# Changes to a minibinder against a bacterial transcriptional activator domain-containing protein

The target is a bacterial transcriptional activator domain-containing protein.

Target sequence: MERFIHKKADPNEIPIIFVRDMNGNIQKKVSVNEWNNQYSPASLDLLEIKLYRQALTYYSEQNYEKAIDLLKFLIQQTGYTHFEYIERLATIYRKIEEPTKEYQLLASVLASAELIGIPTGLIRKMERRINQLKTSF

Starting binder: MSEEARELLSQGAQIVKNGSPENRERFSDLEEEVESGDDEQFTVDVIIEDIIEILIDMQREQSQ

Co-folded model of the target and the binder:
């Protein structure tokens, strides 16, 4: 057995976090910085609740622009882990007749599905909707 | 200010600390206004809308 290079540990290297599914299987390696920016689950306890309630208020007032902006923020901040935000945003895009934006949202979620452990029932639901949208283009 | 308002500002500051210097200053100005203002002027509903505007601007800047 031949080894050409021994790599030194980089003293500035950021520790690696293993993203796991609900069964404990490793799905992805991420840096601590990526984790804090995308998967930090406790950073929005009270604020997240208030933001989502405000998004629903904007929706009920037919202020779809603000509702969309706020749901996109929530989805980005929580890394697709709160499926109710995704379903609400998709519903808004459907209501305002923006099928391309709905398609792009659902495709992005499915691209991450195995990394974040999306339940199979939700995957099938999103796939059916994507197929419906493809026939409407 | 109320305990709920203080908690909201604390959680918002945690997010904004990764933002641009301009957005961090906006948030600090908001914190100062809420600290120095009357409770009637800064209800929780008003504070959340001011936080929302800063967070949405940060998101839009990061999205290009």
């Amino acid at each position: 057995m031949e080894r050409f290079i021994h790599k030194k540990a980089d003293p500035n290297e950021i520790p690696i976090i293993f993203v796991r599914d609900m069964n404990g299987n490793i799905q992805k390696k991420v840096s601590v910085n990526e984790w804090n920016n995308q998967y930090s689950p406790a950073s929005l306890d009270l604020l997240e609740i208030k933001l989502y309630r405000q998004a629903l208020t904007y929706y009920s007032e037919q202020n779809y622009e603000k509702a969309i902006d706020l749901l996109k923020f929530l989805i980005q901040q929580t890394g697709y882990t709160h499926f109710e935000y995704i379903e609400r945003l998709a519903t808004i895009y459907r209501k305002i007749e923006e099928p391309t934006k709905e398609y792009q949202l659902l495709a992005s979620v499915l691209a991450s599905a195995e990394l974040i452990g999306i339940p199979t029932g939700l995957i099938r639901k999103m796939e059916r909707r994507i197929n419906q949208l493809k026939t409407s283009f | 200010m109320s305990e709920e308002a203080r908690e909201l500002l604390s959680q918002g500051a945690q997010i904004v600390k990764n933002g641009s210097p301009e957005n961090r200053e906006r948030f600090s100005d908001l914190e100062e206004e809420v600290e120095s203002g009357d409770d009637e002027q800064f209800t929780v509903d008003v504070i959340i809308e001011d936080i929302i505007e800063i967070l949405i601007d940060m998101q839009r800047e990061q999205s290009q």

Nothing here is measured in a laboratory: all structures and outcomes are computed predictions.

## 1. Q11Y + G12A + L55N

In the binder's first helix, Gln11 packs against target Leu47 and hydrogen-bonds to its backbone, while Gly12 grazes it. Leu55, in the third helix, rests on target Leu51 and Phe73. Together, the changes push predicted binding sharply downward, and the starting design remains the current lead.

No reliable bound arrangement emerges. Placing polar asparagine against a hydrophobic patch is a plausible cause, although the bulky tyrosine could also contribute.

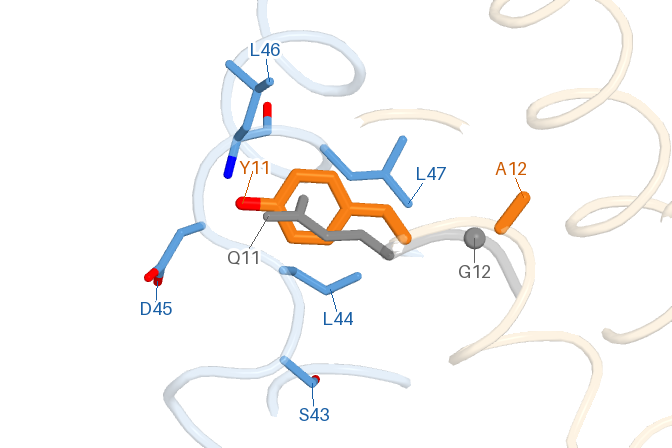
Q11Y + G12A, overlaid on the starting pose near target Ser43 to Leu47, with old side chains gray, new ones orange and target residues blue. Dashes in these pictures mark polar contacts in a single prediction; only those that persist from model to model count as bonds in the text.

## 2. I15V + V44E + E53D

Binder Ile15, in the first helix, contacts target Leu44 and Phe73. In the third helix, Val44 brushes target Lys50, and Glu53 forms a salt bridge with target Lys66. With these changes applied, predicted binding is roughly maintained, and the candidate is not kept.

Val15 preserves both hydrophobic contacts. Glu44 gains a salt bridge to target Lys50 as binder Glu4 loses its own, and the shorter Asp53 scarcely reaches target Lys66. Gains and losses may cancel.

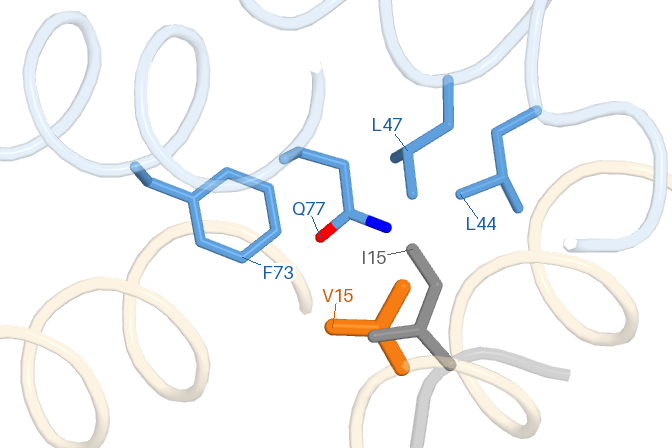
I15V beside target Leu44, Leu47, Phe73 and Gln77.

## 3. I56N

Ile56, in the binder's third helix, lies against target Asp69. This single change within the binding region strongly disfavors predicted binding and is discarded.

The candidate cannot be placed confidently on the target. Asparagine is similar in size to isoleucine but polar, which suggests that the position needs a hydrophobic side chain. Asparagine's weaker preference for helices may also matter.

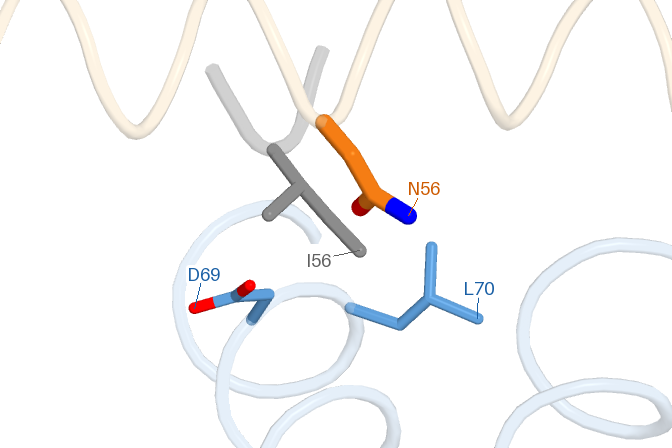
I56N with target Asp69 and Leu70.

## 4. S63D

Binder Ser63, at the end of the third helix, has no stable target contact. The computed verdict on S63D is strongly stabilizing for binding, and this candidate becomes the current lead.

Asp63 forms a salt bridge with target Lys72, apparently outweighing its proximity to the like-charged target Asp69. Binder Ile56 and Arg60 gain packing against target Leu70 and Asp69, respectively, and binder Gln62 gains a hydrogen bond to target Gln76. The new charge pair probably anchors this end of the helix.

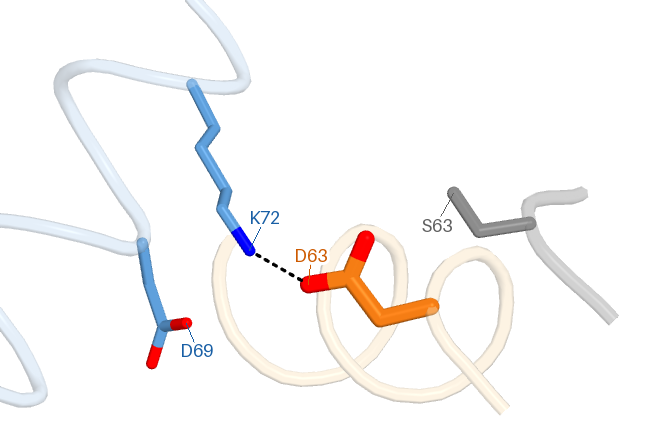
S63D with target Asp69 and Lys72.

## 5. Q14I

Gln14, in the binder's first helix, makes no lasting contact with the target. Q14I leaves modelled binding essentially as it is and is not adopted.

Ile14 also finds no steady partner, so its added hydrophobic surface presumably goes unused.

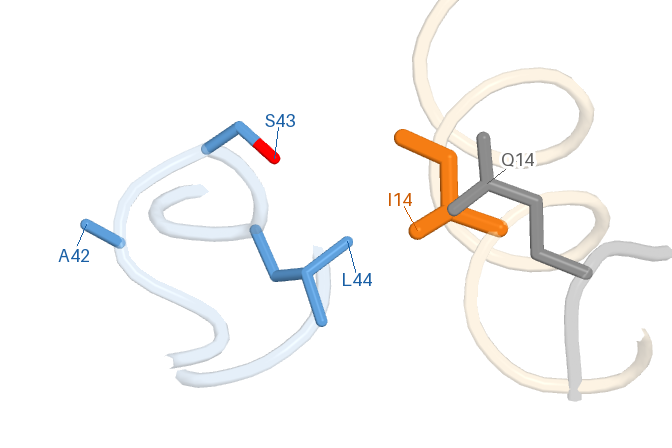
Q14I with target Ala42, Ser43 and Leu44.

## 6. M1P + R26Q + Q62L

Binder Met1, at the chain's start, and Arg26, in the second helix, lack steady target contacts, while Gln62 hydrogen-bonds to target Gln76. With these changes present, the binder's hold is expected to loosen, and the current lead stands.

Pro1 and Gln26 remain unengaged, and Leu62 only skims target Gln76. Replacing a polar partner with leucine may be costly, but indirect effects of the other changes cannot be excluded.

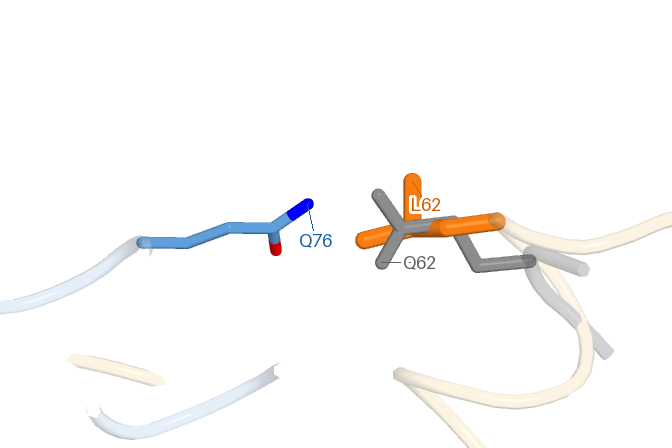
Q62L beside target Gln76.

## 7. G12A + E33R + D50G

Binder Gly12 lightly touches target Leu47. Glu33 and Asp50, in the binder's second and third helices, have no regular target partners. The combination pushes predicted binding upward, and all three changes enter the current lead.

The contacts do not explain the gain: Ala12 still just grazes target Leu47, and Arg33 and Gly50 remain unengaged. Alanine may stabilize the first helix, or removing two acidic residues may improve the charge balance.

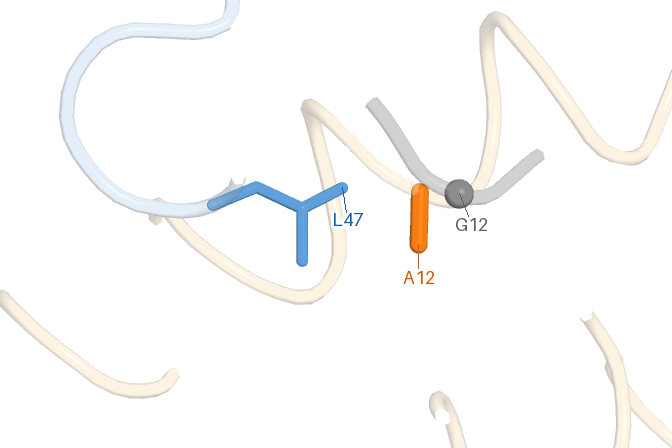
G12A beside target Leu47.

## 8. E7I + A12L + D63M

In the binder's first helix, Glu7 packs against target Leu46 and Ala12 brushes target Leu47. Binder Asp63 pairs with target Lys72. With the changes applied, predicted binding is greatly reduced, and the candidate is dropped.

Ile7 retains its contact, but neither Leu12 nor Met63 engages the target. Binder Ile56 loses its packing against target Leu70, as do binder Gln59 and Arg60 against target Asp69. This largely reverses the gains of candidate 4, pointing to the lost salt bridge as a likely contributor.

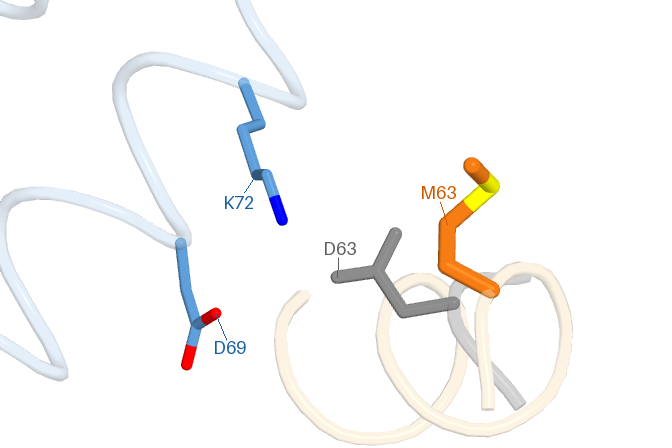
D63M with target Asp69 and Lys72.

## 9. D45Q + I48L + I52A

Along the binder's third helix, Asp45 has no steady partner, Ile48 contacts target Lys50, and Ile52 lies against target Leu51, Gln54, Tyr58 and Leu70. These changes favor predicted binding, making this candidate the current lead.

Gln45 hydrogen-bonds to target Gln54, and Leu48 reaches both target Lys50 and Leu51. Ala52 keeps only faint contacts, while binder Ile56 gains packing against target Tyr58. A smaller residue at 52 may let the helix settle more favorably, although no change is tested alone.

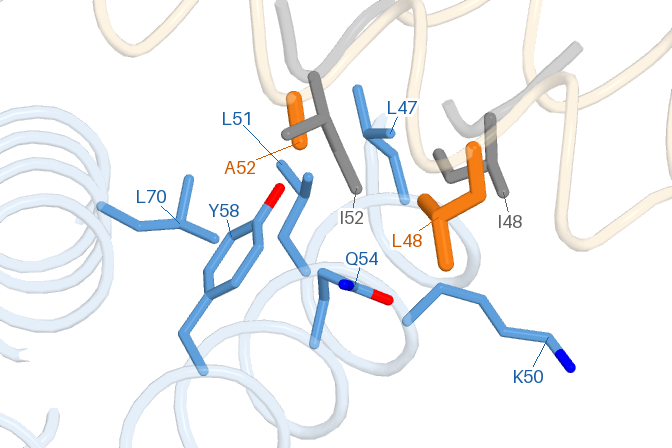
I48L + I52A among target Leu47, Lys50, Leu51, Gln54, Tyr58 and Leu70.

## 10. Q14E

Binder Gln14 now makes glancing contact with target Leu44. The computed verdict on Q14E is neutral for binding, and the current lead is retained.

Glu14 merely brushes target Pro41. As with isoleucine, the position seems too peripheral to matter much.

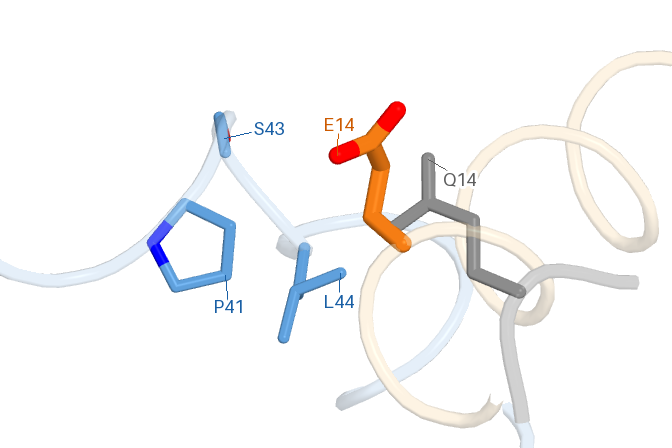
Q14E with target Pro41, Ser43 and Leu44.

## 11. I15R + E49H + E53I

Binder Ile15 sits against target Leu44 and Phe73. In the third helix, Glu49 grazes target Gln54 and Tyr58, and Glu53 pairs with target Lys66. The changes greatly weaken modelled binding and are rejected.

No dependable complex is predicted. Since candidate 2 tolerates both valine at 15 and loss of the Glu53 salt bridge, the likeliest problem is charged arginine on a hydrophobic patch.

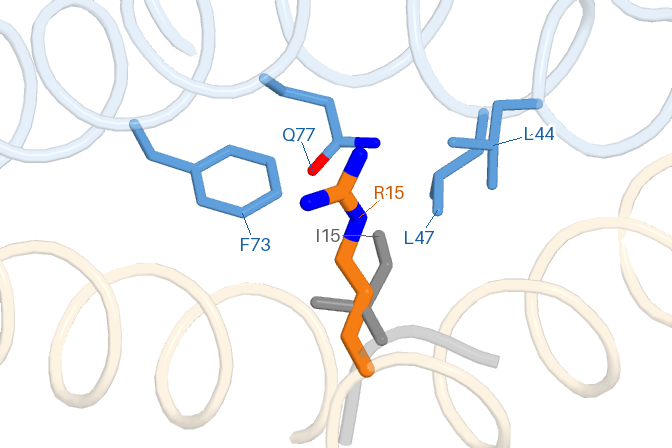
I15R, overlaid on the current lead's pose, with target Leu44, Leu47, Phe73 and Gln77.

## 12. Q41E + V46D + Q62R

Binder Gln41, in a loop, and Val46, in the third helix, make no consistent target contacts, while Gln62 hydrogen-bonds to target Gln76. With these changes present, the binder's hold is expected to stay about the same, and none is carried forward.

Glu41 and Asp46 stay unengaged. Arg62 exchanges the hydrogen bond for light contacts with target Met22, Phe73, Gln76 and Gln77. That bond therefore appears dispensable here, and its loss alone may not explain candidate 6.

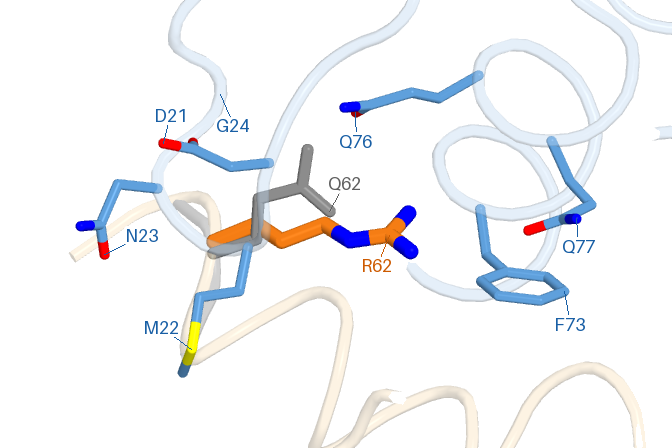
Q62R near target Met22, Phe73, Gln76 and Gln77, with the earlier binder overlaid on the new pose.

## 13. E49S + L55F + Q59I

In the binder's third helix, Glu49 skims target Gln54 and Tyr58, and Leu55 contacts target Leu51 and Phe73. Gln59 packs against target Asp69, Lys72 and Phe73 and hydrogen-bonds to the Phe73 backbone. The changes push predicted binding downward, so the current lead stands.

Ser49 remains marginal, Phe55 additionally reaches target Leu47, and binder Ala52 and Glu53 gain packing against target Leu70 and Lys66, respectively. Ile59 keeps its neighbors but cannot form the hydrogen bond. The extra packing may fail to offset that loss, or phenylalanine may fit less well than leucine.

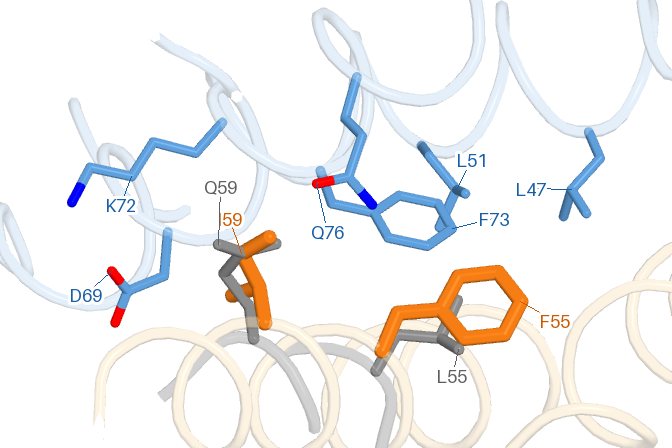
L55F + Q59I with target Leu47, Leu51, Asp69, Lys72, Phe73 and Gln76.

## 14. K17A + N18T + G19A

Binder Lys17 and Asn18 end the first helix and Gly19 lies in the following loop, all without stable target contacts. The changes have a neutral influence on predicted binding and are not kept.

The replacements likewise find no partners, suggesting that this turn contributes little to recognition.

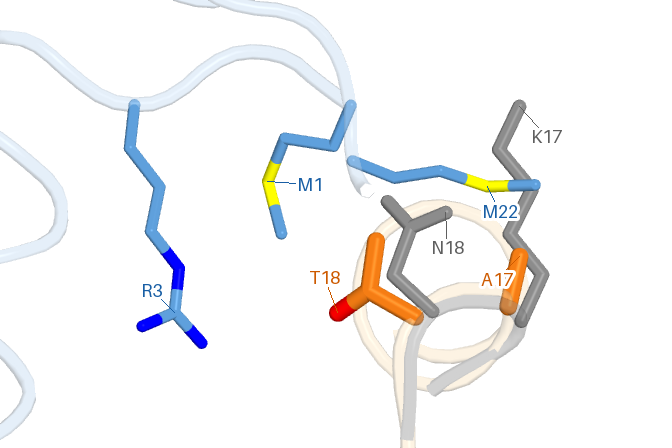
K17A + N18T with target Met1, Arg3 and Met22, the earlier binder overlaid on the new pose.

## 15. L48I + A52F + Q59M

Binder Leu48 rests on target Lys50 and Leu51, while Ala52 lightly touches target Leu51, Gln54, Tyr58 and Leu70. Binder Gln59 contacts target Asp69, Lys72 and Phe73, with its hydrogen bond to the Phe73 backbone. The computed verdict is strongly destabilizing for binding, and the candidate is discarded.

Ile48 now meets target Lys50 and Gln54, Phe52 meets target Lys66, Asp69 and Leu70, and Met59 meets target Lys72, Phe73 and Gln76 without the hydrogen bond. Binder Gln11 gains packing and a backbone hydrogen bond at target Leu46. However, binder Leu55 loses target Leu51, and binder Ile56 loses target Tyr58 and Lys66. The large phenylalanine may displace the third helix.

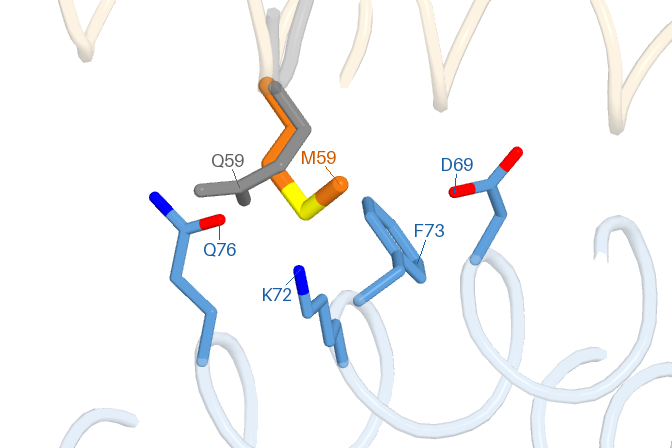
Q59M with target Asp69, Lys72, Phe73 and Gln76, the earlier binder overlaid on the new pose.

## 16. E53Q + Q59R + R60E

Binder Glu53 and Arg60, both in the third helix, form salt bridges with target Lys66 and Asp69, respectively. Binder Gln59 lies against target Asp69, Lys72 and Phe73, bonding to the last one's backbone. With these changes present, the binder's hold is expected to loosen, and the current lead is retained.

Gln53 hardly reaches target Lys66. Arg59 packs against target Lys72, Phe73 and Gln76 but brings positive charge near that lysine, while Glu60 brings negative charge near target Asp69. Binder Leu55 and Ile56 lose the same contacts as in candidate 15. Repulsion and lost polar bonds probably act together.

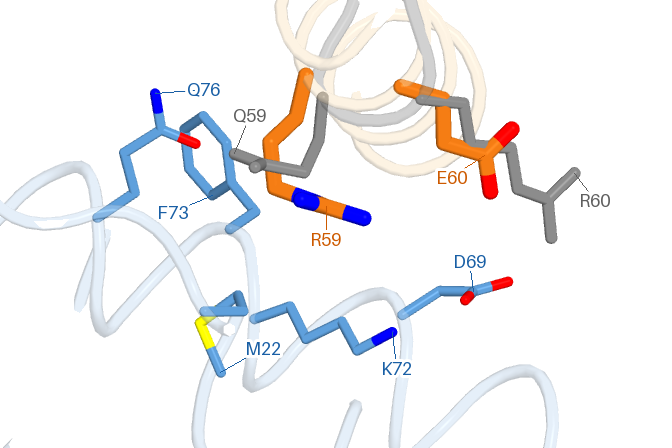
Q59R + R60E near target Asp69, Lys72, Phe73 and Gln76, with the earlier binder overlaid on the new pose.

## The final design and what the predictions favor

Candidate 9 is the best overall, with predicted binding far better than that of the starting design. It carries G12A + E33R + D45Q + I48L + D50G + I52A + S63D.

Final binder: MSEEARELLSQAAQIVKNGSPENRERFSDLEERVESGDDEQFTVQVILEGIAEILIDMQREQDQ

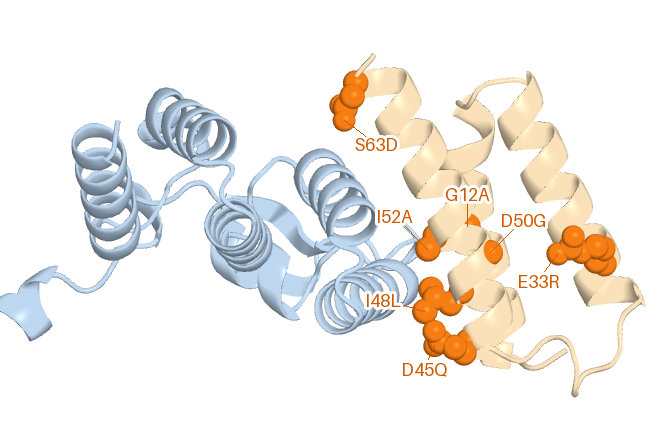
The final complex, with the target pale blue, the binder pale orange and side chains that differ from the start as orange spheres.

The predictions favor aliphatic side chains at binder positions 8, 15, 48, 55 and 56, covering target Leu44, Leu46, Leu47, Leu51, Tyr58, Leu70 and Phe73. A small residue at binder position 52 appears to suit this packing. Binder glutamines supply hydrogen bonds: Gln11 to the backbone of target Ser43 and Leu47, Gln59 to that of target Phe73, and Gln45 to target Gln54.

The favored charges complement the target, with binder Glu4, Glu53, Arg60 and Asp63 facing target Lys50, Lys66, Asp69 and Lys72, respectively. Binder positions 14 and 17 to 19 tolerate the substitutions tried.

Single changes give the firmest support to keeping position 56 hydrophobic and making position 63 acidic. Less directly, the combined changes argue against polar or charged residues at 15 and 55, a bulky aromatic at 52, replacing Gln59, and charges at 59 or 60 that match those of their target neighbors.